# An antibody Fv against a BetR N-terminal domain protein

The starting design is an antibody Fv that sits against helices and an adjoining loop of its target, a bacterial transcription regulator BetR N-terminal domain-containing protein. Every structure and binding effect described here is computed, not measured.

Target sequence: MNTTLLKSQIILSNKRIPEIANELGISKSAFYRKLRGDSEFTRQEISKIINLLNLSVETAMAIFFNEKVSNKTLN

Starting design: VH: QVQLVQSGAEVKKPGASVKVSCKAFGYTFTDYLIHWVRQAPGQGLEWVGWIAAESGKTNYAQKFQGRVTMTRDTSISTAYMELSRLRSDDTAVYYCARSLVDDVRFDIWGQGTMVTVSS VL: DIQMTQSPSSVSASVGDRVTIACRASESLAPPVNWYQQRPGKAPQLLIYATSKLASGVPSRFSGSGSGTDFTLTINSLQPEDFATYYCQQDDWGTITFGGGTKLEIK

A model of the two together, with the target as the first chain:
């Protein structure tokens, strides 16, 4: 997981950590552990984060799947 | 040299608004957040919020939500903080400071702007 | 939001002394801590970042440490220019919190 890119997206989303954790249905402590990499986000949690932060497919792939997106269409 | 230069001191009556400016020099303004931090006389530092210079997105401390508005003008590398419905306990020095989005360390601070709110 | 509690609120010390300032976060999974020095009538200046890293130009007599909820700033062999107020600060993913400050006074 690209933690730096996720951090930037969370910060720029103007959402608080407790708000995000609540939307995921997990405690603040569980969310912090996932952000640190001590546990992994579930597929459902990743889907909720993508929607909550309004992430593009390219950004989501870069964060959660460690994949460089080809430059076919960059906007 | 890298610096932030703020507008001059303001004296306001309760109920008025104040707008403080913070002009950036010597670096790419749009690469950074501009934070606003205030300090009442004899008191500690209190974070007011930030604006992302590139996008104009903002994040305000809960205490100031609804009273503060942060804007910027990228053509002149300047950030602004406007605080409305002033009261005497808003009397403080207001600082701007920069940080990166993902690495918040305030390596450059403005000189501060004294805002005095008195009846 | 994370609350930061700084102690002591003030300390008197002599040139050459070793001084330790504490900062406690309200939550055990808090981010790293930064430290700032503020001289009277001046803006704060970055001293320590990422808990233990010295900012550019900061003398090696300053050090930071800590983890979890407990963080410290240590000044070894206090110098006359070190008499100032010190603040800890955290960034909780875009939300900023400062400690209440510690005033270091000359004895």
């Amino acid at each position: 997981m690209n933690t730096t890119l996720l951090k930037s997206q969370i910060i720029l989303s103007n959402k608080r950590i407790p708000e995000i954790a609540n939307e995921l249905g997990i405690s603040k402590s569980a969310f912090y552990r996932k952000l640190r990499g001590d546990s992994e986000f579930t597929r459902q949690e990743i889907s909720k984060i993508i929607n909550l932060l309004n992430l593009s497919v390219e950004t989501a792939m870069a964060i959660f799947f460690n994949e460089k997106v080809s430059n076919k269409t960059l906007n | 040299q890298v610096q932030l230069v703020q507008s001059g001191a303001e004296v306001k009556k309760p109920g008025a608004s104040v707008k403080v400016s913070c002009k950036a020099f010597g670096y790419t303004f749009t690469d950074y957040l501009i934070h606003w931090v205030r300090q009442a006389p004899g008191q500690g530092l209190e974070w007011v919020g930030w604006i992302a210079a590139e996008s104009g997105k903002t994040n305000y401390a809960q205490k100031f939500q609804g009273r503060v508005t942060m804007t910027r003008d990228t053509s002149i590398s300047t950030a602004y903080m406007e605080l409305s419905r002033l009261r005497s306990d808003d009397t403080a020095v207001y600082y701007c400071a920069r940080s990166l989005v993902d690495d918040v360390r305030f390596d450059i601070w403005g000189q501060g702007t004294m805002v005095t709110v008195s009846s | 939001d994370i609350q930061m509690t700084q102690s002591p609120s003030s300390v008197s010390a002599s040139v050459g002394d070793r001084v330790t300032i504490a900062c406690r976060a309200s939550e055990s999974l808090a981010p790293p801590v930064n430290w700032y020095q503020q001289r009277p009538g001046k803006a704060p200046q970055l001293l320590i970042y990422a808990t233990s890293k010295l900012a550019s130009g900061v003398p090696s007599r300053f050090s930071g440490s800590g983890s979890g909820t407990d963080f410290t700033l240590t000044i070894n062999s206090l110098q006359p220019e070190d008499f100032a107020t010190y603040y800890c600060q955290q960034d909780d993913w875009g939300t900023i919190t400062f400690g209440g400050g510690t005033k270091l006074e000359i004895k």

Binder residues are labelled HC (heavy chain) or LC (light chain) and numbered sequentially along each chain, not by an antibody scheme. Unlabelled residues belong to the target.

HC Trp50 and HC Val101 cover the hydrophobic Ile11 and Leu12, while LC Trp93 lies against Lys7, Ile10, Ile17 and Leu35. HC Thr58 hydrogen-bonds to Asn14 in the target loop, and HC Asn59, HC Tyr60 and LC Thr95 to Arg16. LC Asp91 forms a salt bridge with Lys7, as LC Glu27 does with Lys28, and LC Asp92 hydrogen-bonds to Tyr32. Each trial is built on and compared with the parent, the best design so far.

## Around the Asn14–Arg16 loop

In trial 1, according to the structural model, LC T95Y increases binding. The CDR-L3 threonine hydrogen-bonds to Arg16, whereas tyrosine lies along that arginine and reaches the Asn14 backbone with a hydrogen bond. Arg16 trades its bonds to HC Asn59 and HC Tyr60 for a salt bridge with LC Asp1, and LC Trp93 gains contact with Ile11 and Tyr32. The longer aromatic side chain seems to fit this loop better, and the change is carried forward.

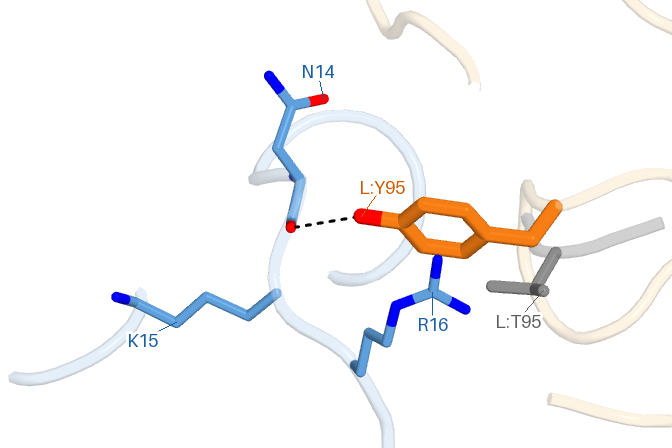
LC T95Y beside Asn14, Lys15 and Arg16, with the old side chain gray, the new one orange and target residues blue. Throughout, dashed lines are the polar contacts of just the one model drawn; the discussion ignores those that don't recur across predictions.

In trial 2, with the parent as the baseline, LC G94H sharply lowers predicted affinity. The CDR-L3 glycine only grazes Ile11, and with histidine the complex cannot be placed reliably. The loop may lack room for a side chain or need glycine's backbone freedom.

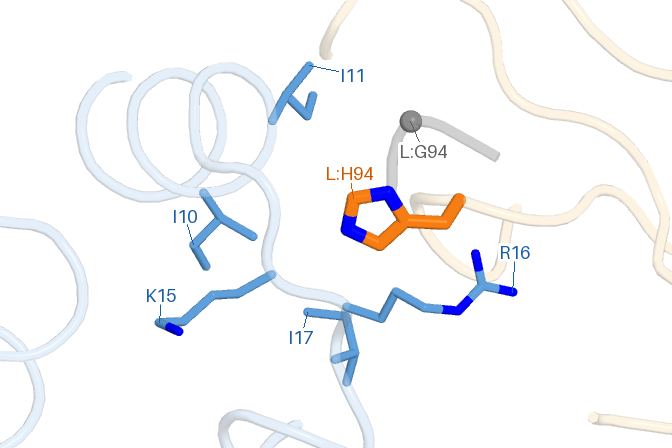
LC G94H among Ile10, Ile11, Lys15, Arg16 and Ile17.

When trial 3 introduces LC L29V and LC Y95T, modelled binding is weakened. Valine keeps leucine's contact with Tyr32 from CDR-L1. Threonine recovers its hydrogen bond to Arg16, but the bond to the Asn14 backbone and the LC Asp1 salt bridge disappear. Given trial 1, losing the tyrosine is a likely cause, though valine's share is unknown.

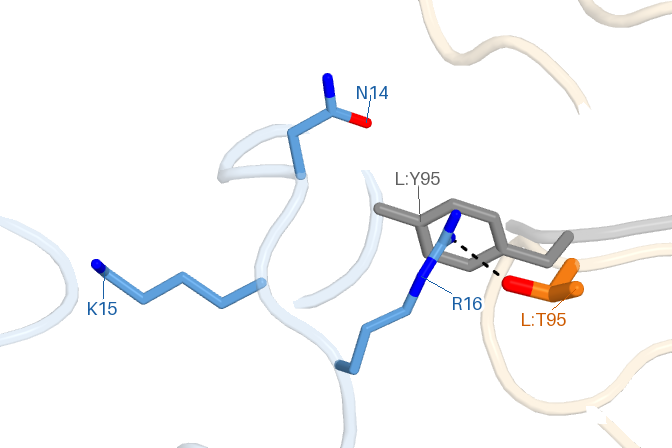
LC Y95T beside Asn14, Lys15 and Arg16.

The HC K57Y variant of trial 4 is expected to bind far less strongly. The CDR-H2 lysine sits at the fringe of Leu12 and Asn14, and the tyrosine variant yields no trustworthy arrangement. Such faint contacts do not explain so large a loss.

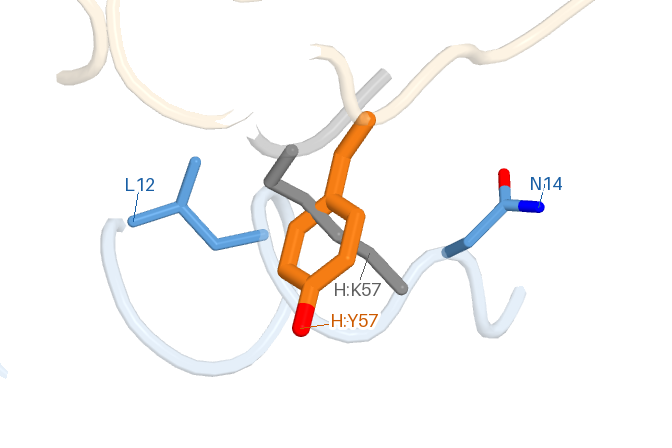
HC K57Y near Leu12 and Asn14.

In trial 5, HC T58I with LC E27I makes the Fv bind worse in the prediction. The CDR-H2 hydrogen bond to Asn14 uses the binder's backbone and survives the change. In CDR-L1, isoleucine cannot replace glutamate's salt bridge to Lys28. HC Asn59 also slips from Asn14, and LC Trp93 from Ile11 and Tyr32. The lost charge pair is a plausible cause, but neither change is tested alone.

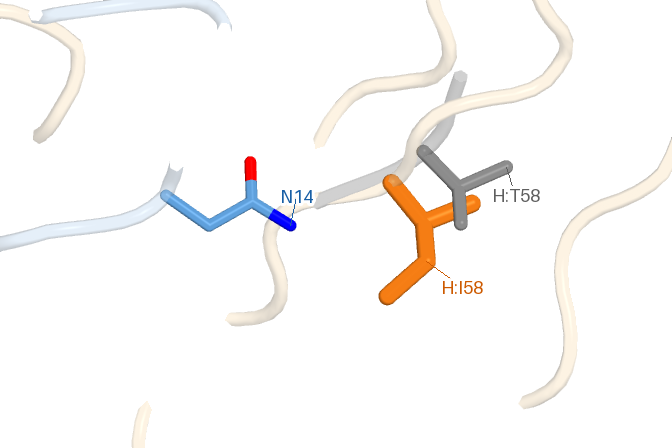
HC T58I beside Asn14.

## The Lys7 helix and its neighbours

In trial 6, the model indicates that LC W93Y increases binding. In CDR-L3, tyrosine keeps tryptophan's contacts with Lys7, Ile10, Ile17, Tyr32 and Leu35, giving up only Ile11. HC Lys57 and HC Asn59 gain hydrogen bonds to Asn14. A smaller ring may fill this largely hydrophobic patch while letting CDR-H2 settle against the loop. This variant becomes the parent.

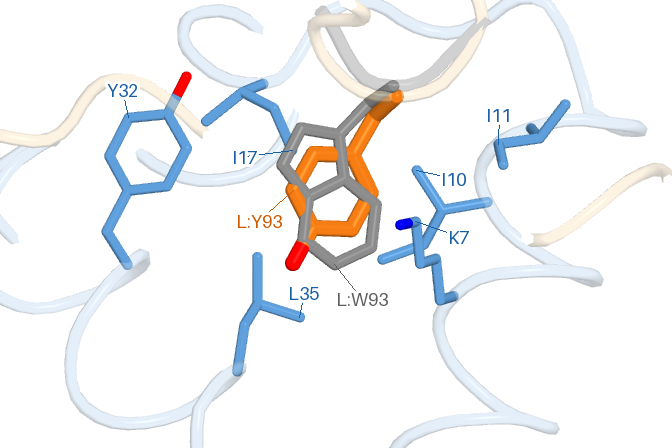
LC W93Y among Lys7, Ile10, Ile11, Ile17, Tyr32 and Leu35.

Against that parent, HC S55N with LC Y95T lowers predicted affinity in trial 7. Neither serine nor asparagine at the CDR-H2 site holds a contact with the target. Threonine again bonds to Arg16 instead of the Asn14 backbone, and HC Lys57 and HC Asn59 lose their bonds to Asn14. Heavy-chain bonds to Arg16 return but apparently do not compensate, consistent with a preference for LC Tyr95.

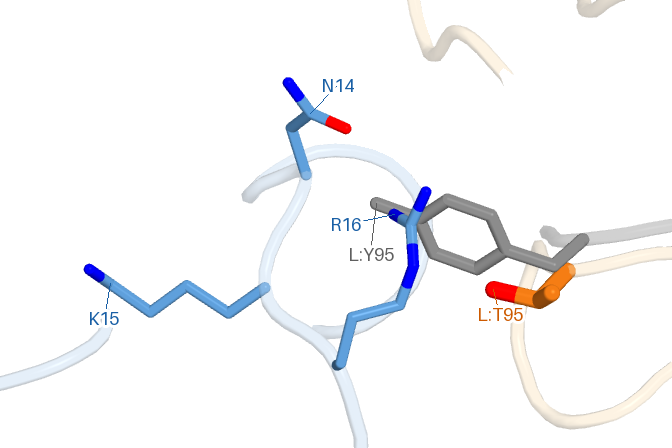
LC Y95T with Asn14, Lys15 and Arg16.

When HC D102A enters the parent in trial 8, computed binding is improved. This CDR-H3 position keeps its backbone hydrogen bond to Lys7, but alanine rests against Lys7 where aspartate touches Thr4. The LC Asp91 salt bridge to Lys7, absent in the parent, returns, although HC Lys57 and HC Asn59 lose their bonds to Asn14. Removing a nearby carboxylate may let Lys7 pair more readily with LC Asp91. The alanine is carried forward.

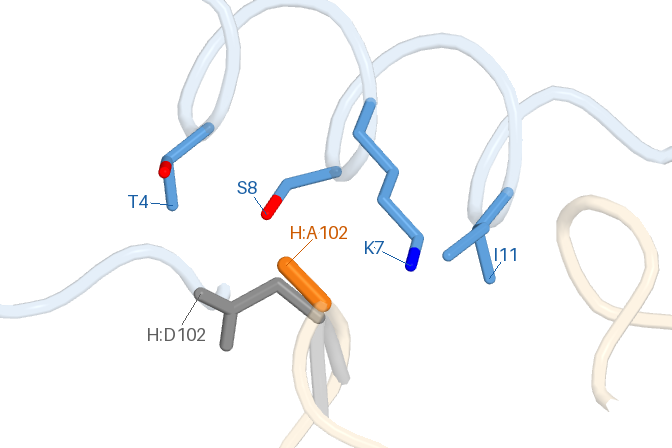
HC D102A beside Thr4, Lys7, Ser8 and Ile11.

## The Tyr32 helix and the heavy-chain loops

The LC D92W variant of trial 9 is predicted to bind far less strongly. Tryptophan leans on Tyr32 but loses the hydrogen bond made by the CDR-L3 aspartate, and the LC Asp1 salt bridge to Arg16 breaks. Bulk seems a poor substitute for a well-placed polar partner.

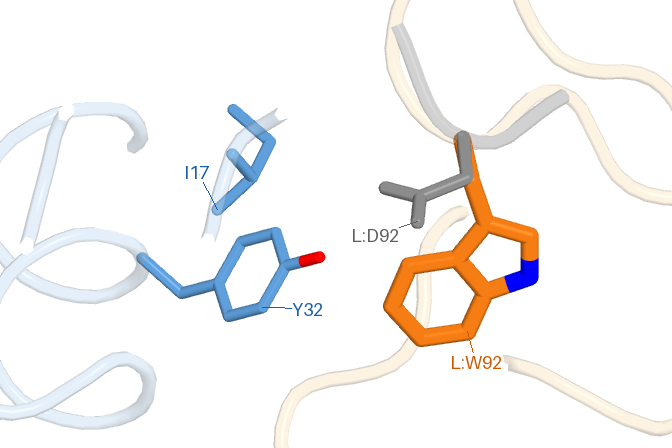
LC D92W near Ile17 and Tyr32.

In trial 10, LC L29S makes little difference to modelled binding, and the parent stays. Leucine lies against the target's Lys28, Ser29 and Tyr32. Serine keeps the Tyr32 contact and hydrogen-bonds to target Ser29, perhaps trading nonpolar contact for a polar one of similar worth.

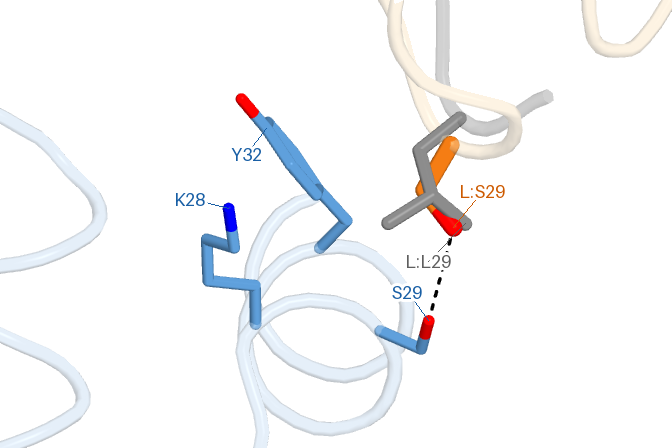
LC L29S beside the target's Lys28, Ser29 and Tyr32.

In trial 11, according to the model, HC T30V leaves binding essentially unaffected. Neither side chain engages the target from this CDR-H1 position, which fits the outcome. HC Lys57 gains a contact with Asn14, but the change is not kept.

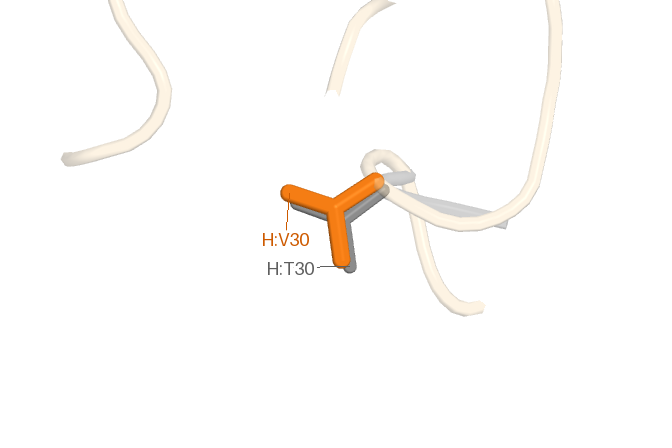
HC T30V, with no target residue close enough to be drawn.

Relative to the parent, HC V101K with LC D91I greatly lowers predicted affinity in trial 12. The CDR-H3 valine covers Ser8, Ile11 and Leu12, and the CDR-L3 aspartate pairs with Lys7. The variant has no dependable bound structure. One change puts a charge at a hydrophobic surface and the other removes a salt-bridge partner, so either or both could be responsible.

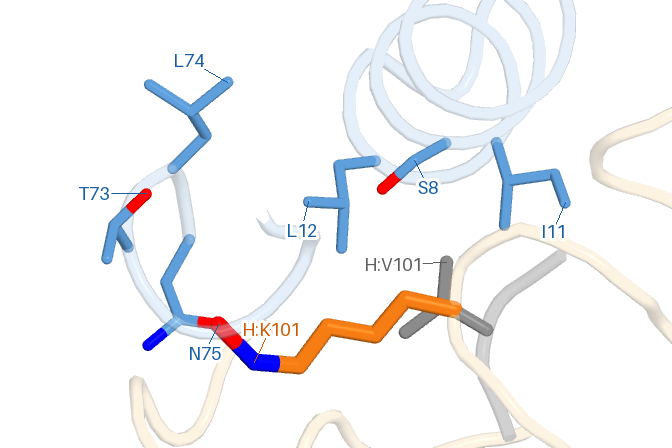
HC V101K among Ser8, Ile11, Leu12, Thr73, Leu74 and Asn75.

When trial 13 introduces LC L29E, computed binding is left essentially unchanged. Glutamate keeps leucine's contacts with target Ser29 and Tyr32, drops Lys28, and forms salt bridges with Arg33 and Arg36. The cost of stripping water from these charges may offset their attraction. Leucine stays, at what looks like a tolerant position.

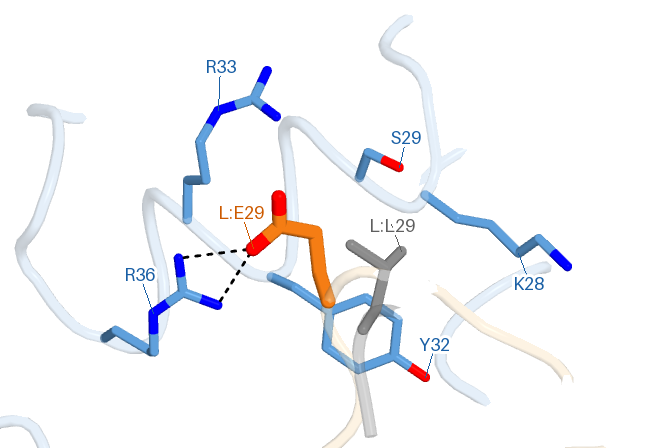
LC L29E with the target's Lys28, Ser29, Tyr32, Arg33 and Arg36.

The LC D92T variant of trial 14 is expected to bind less strongly. Threonine merely brushes Tyr32, where aspartate forms a hydrogen bond. New contacts from HC Ala102 to Ser8 and LC Tyr93 to Ile11 do not make up the difference. Both a small and a large replacement lose this bond and fare worse, suggesting that the bond itself matters.

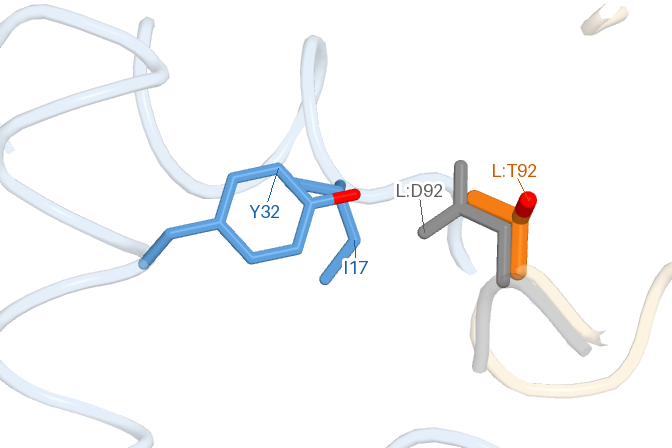
LC D92T near Ile17 and Tyr32.

In trial 15, LC E27D leaves the Fv binding about as well in the prediction. The shorter aspartate still forms the salt bridge to Lys28, so charge appears more important here than reach. The parent keeps glutamate.

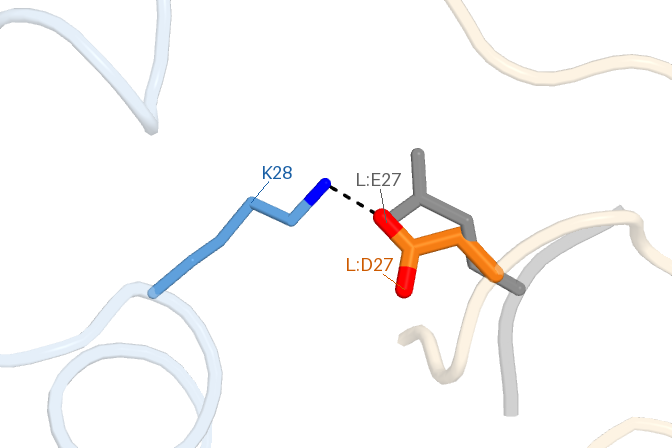
LC E27D beside Lys28.

## CDR-H2 and the Ile11–Leu12 surface

In trial 16, the model has HC A52L with LC P31N increasing binding. Leucine, like alanine, only skims Leu12 from CDR-H2. In CDR-L1, asparagine hydrogen-bonds to Lys7, where proline has no lasting contact. HC Lys57 and HC Asn59 regain their bonds to Asn14 and HC Leu100 meets Asn75, while LC Leu29 leaves target Ser29 and Tyr32. The Lys7 bond is a plausible contributor, but the effects of the two changes cannot be separated. Both are carried forward.

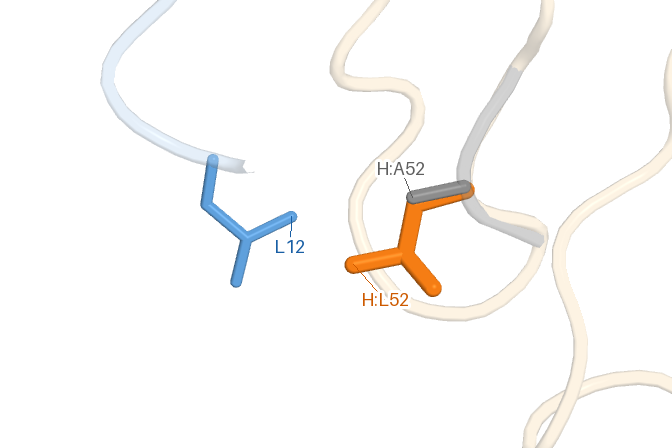
HC A52L beside Leu12.

Against this parent, HC W50V with HC N59H lowers predicted affinity in trial 17. Valine loses tryptophan's hold on Ile11 and Leu12. Histidine keeps asparagine's interactions with Asn14 and adds a hydrogen bond to the Ile11 backbone, yet HC Lys57, HC Thr58 and LC Tyr95 all lose their bonds to Asn14. Uncovering the hydrophobic surface may loosen this region, though histidine could also disturb it. Neither change is kept.

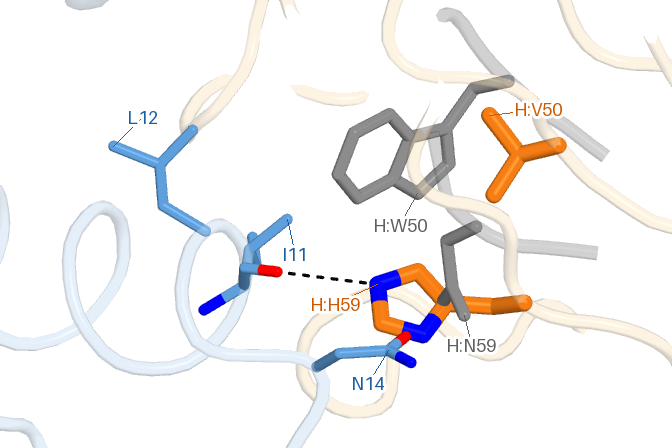
HC W50V and HC N59H beside Ile11, Leu12 and Asn14.

## What the target wants from a binder

The best design overall is the trial 16 variant: VH: QVQLVQSGAEVKKPGASVKVSCKAFGYTFTDYLIHWVRQAPGQGLEWVGWILAESGKTNYAQKFQGRVTMTRDTSISTAYMELSRLRSDDTAVYYCARSLVADVRFDIWGQGTMVTVSS VL: DIQMTQSPSSVSASVGDRVTIACRASESLANPVNWYQQRPGKAPQLLIYATSKLASGVPSRFSGSGSGTDFTLTINSLQPEDFATYYCQQDDYGYITFGGGTKLEIK

It carries HC A52L, HC D102A, LC P31N, LC W93Y and LC T95Y. It is predicted to bind far better than the start, with a confidently modelled interface.

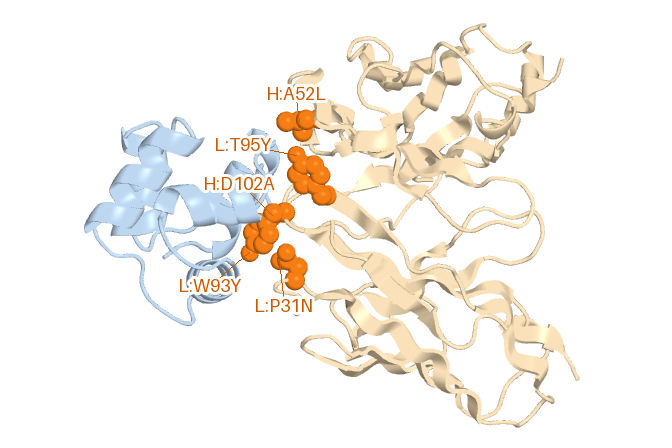
The whole final complex, with the target pale blue, the binder pale orange and side chains that differ from the start as orange spheres.

The predictions favor a hydrophobic centre ringed by specific polar partners. HC Trp50 and HC Val101 cover Ile11 and Leu12, and tyrosine is preferred to tryptophan at LC 93, against Ile10, Ile17 and Leu35. The Asn14–Arg16 loop suits tyrosine at LC 95, supported by CDR-H2 hydrogen bonds. Around Lys7, the favored arrangement has an acid at LC 91, asparagine at LC 31 and a small neutral residue at HC 102. Tyr32 is best served by LC Asp92, while Lys28 accepts either acid at LC 27. LC 29 and HC 30 offer some freedom.

The predictions argue against bulky rings in place of LC Gly94, LC Asp92 or HC Lys57. With less certainty, because these changes come in pairs, they also disfavor shrinking HC Trp50, putting a charge at HC 101, or removing the acids at LC 27 and LC 91.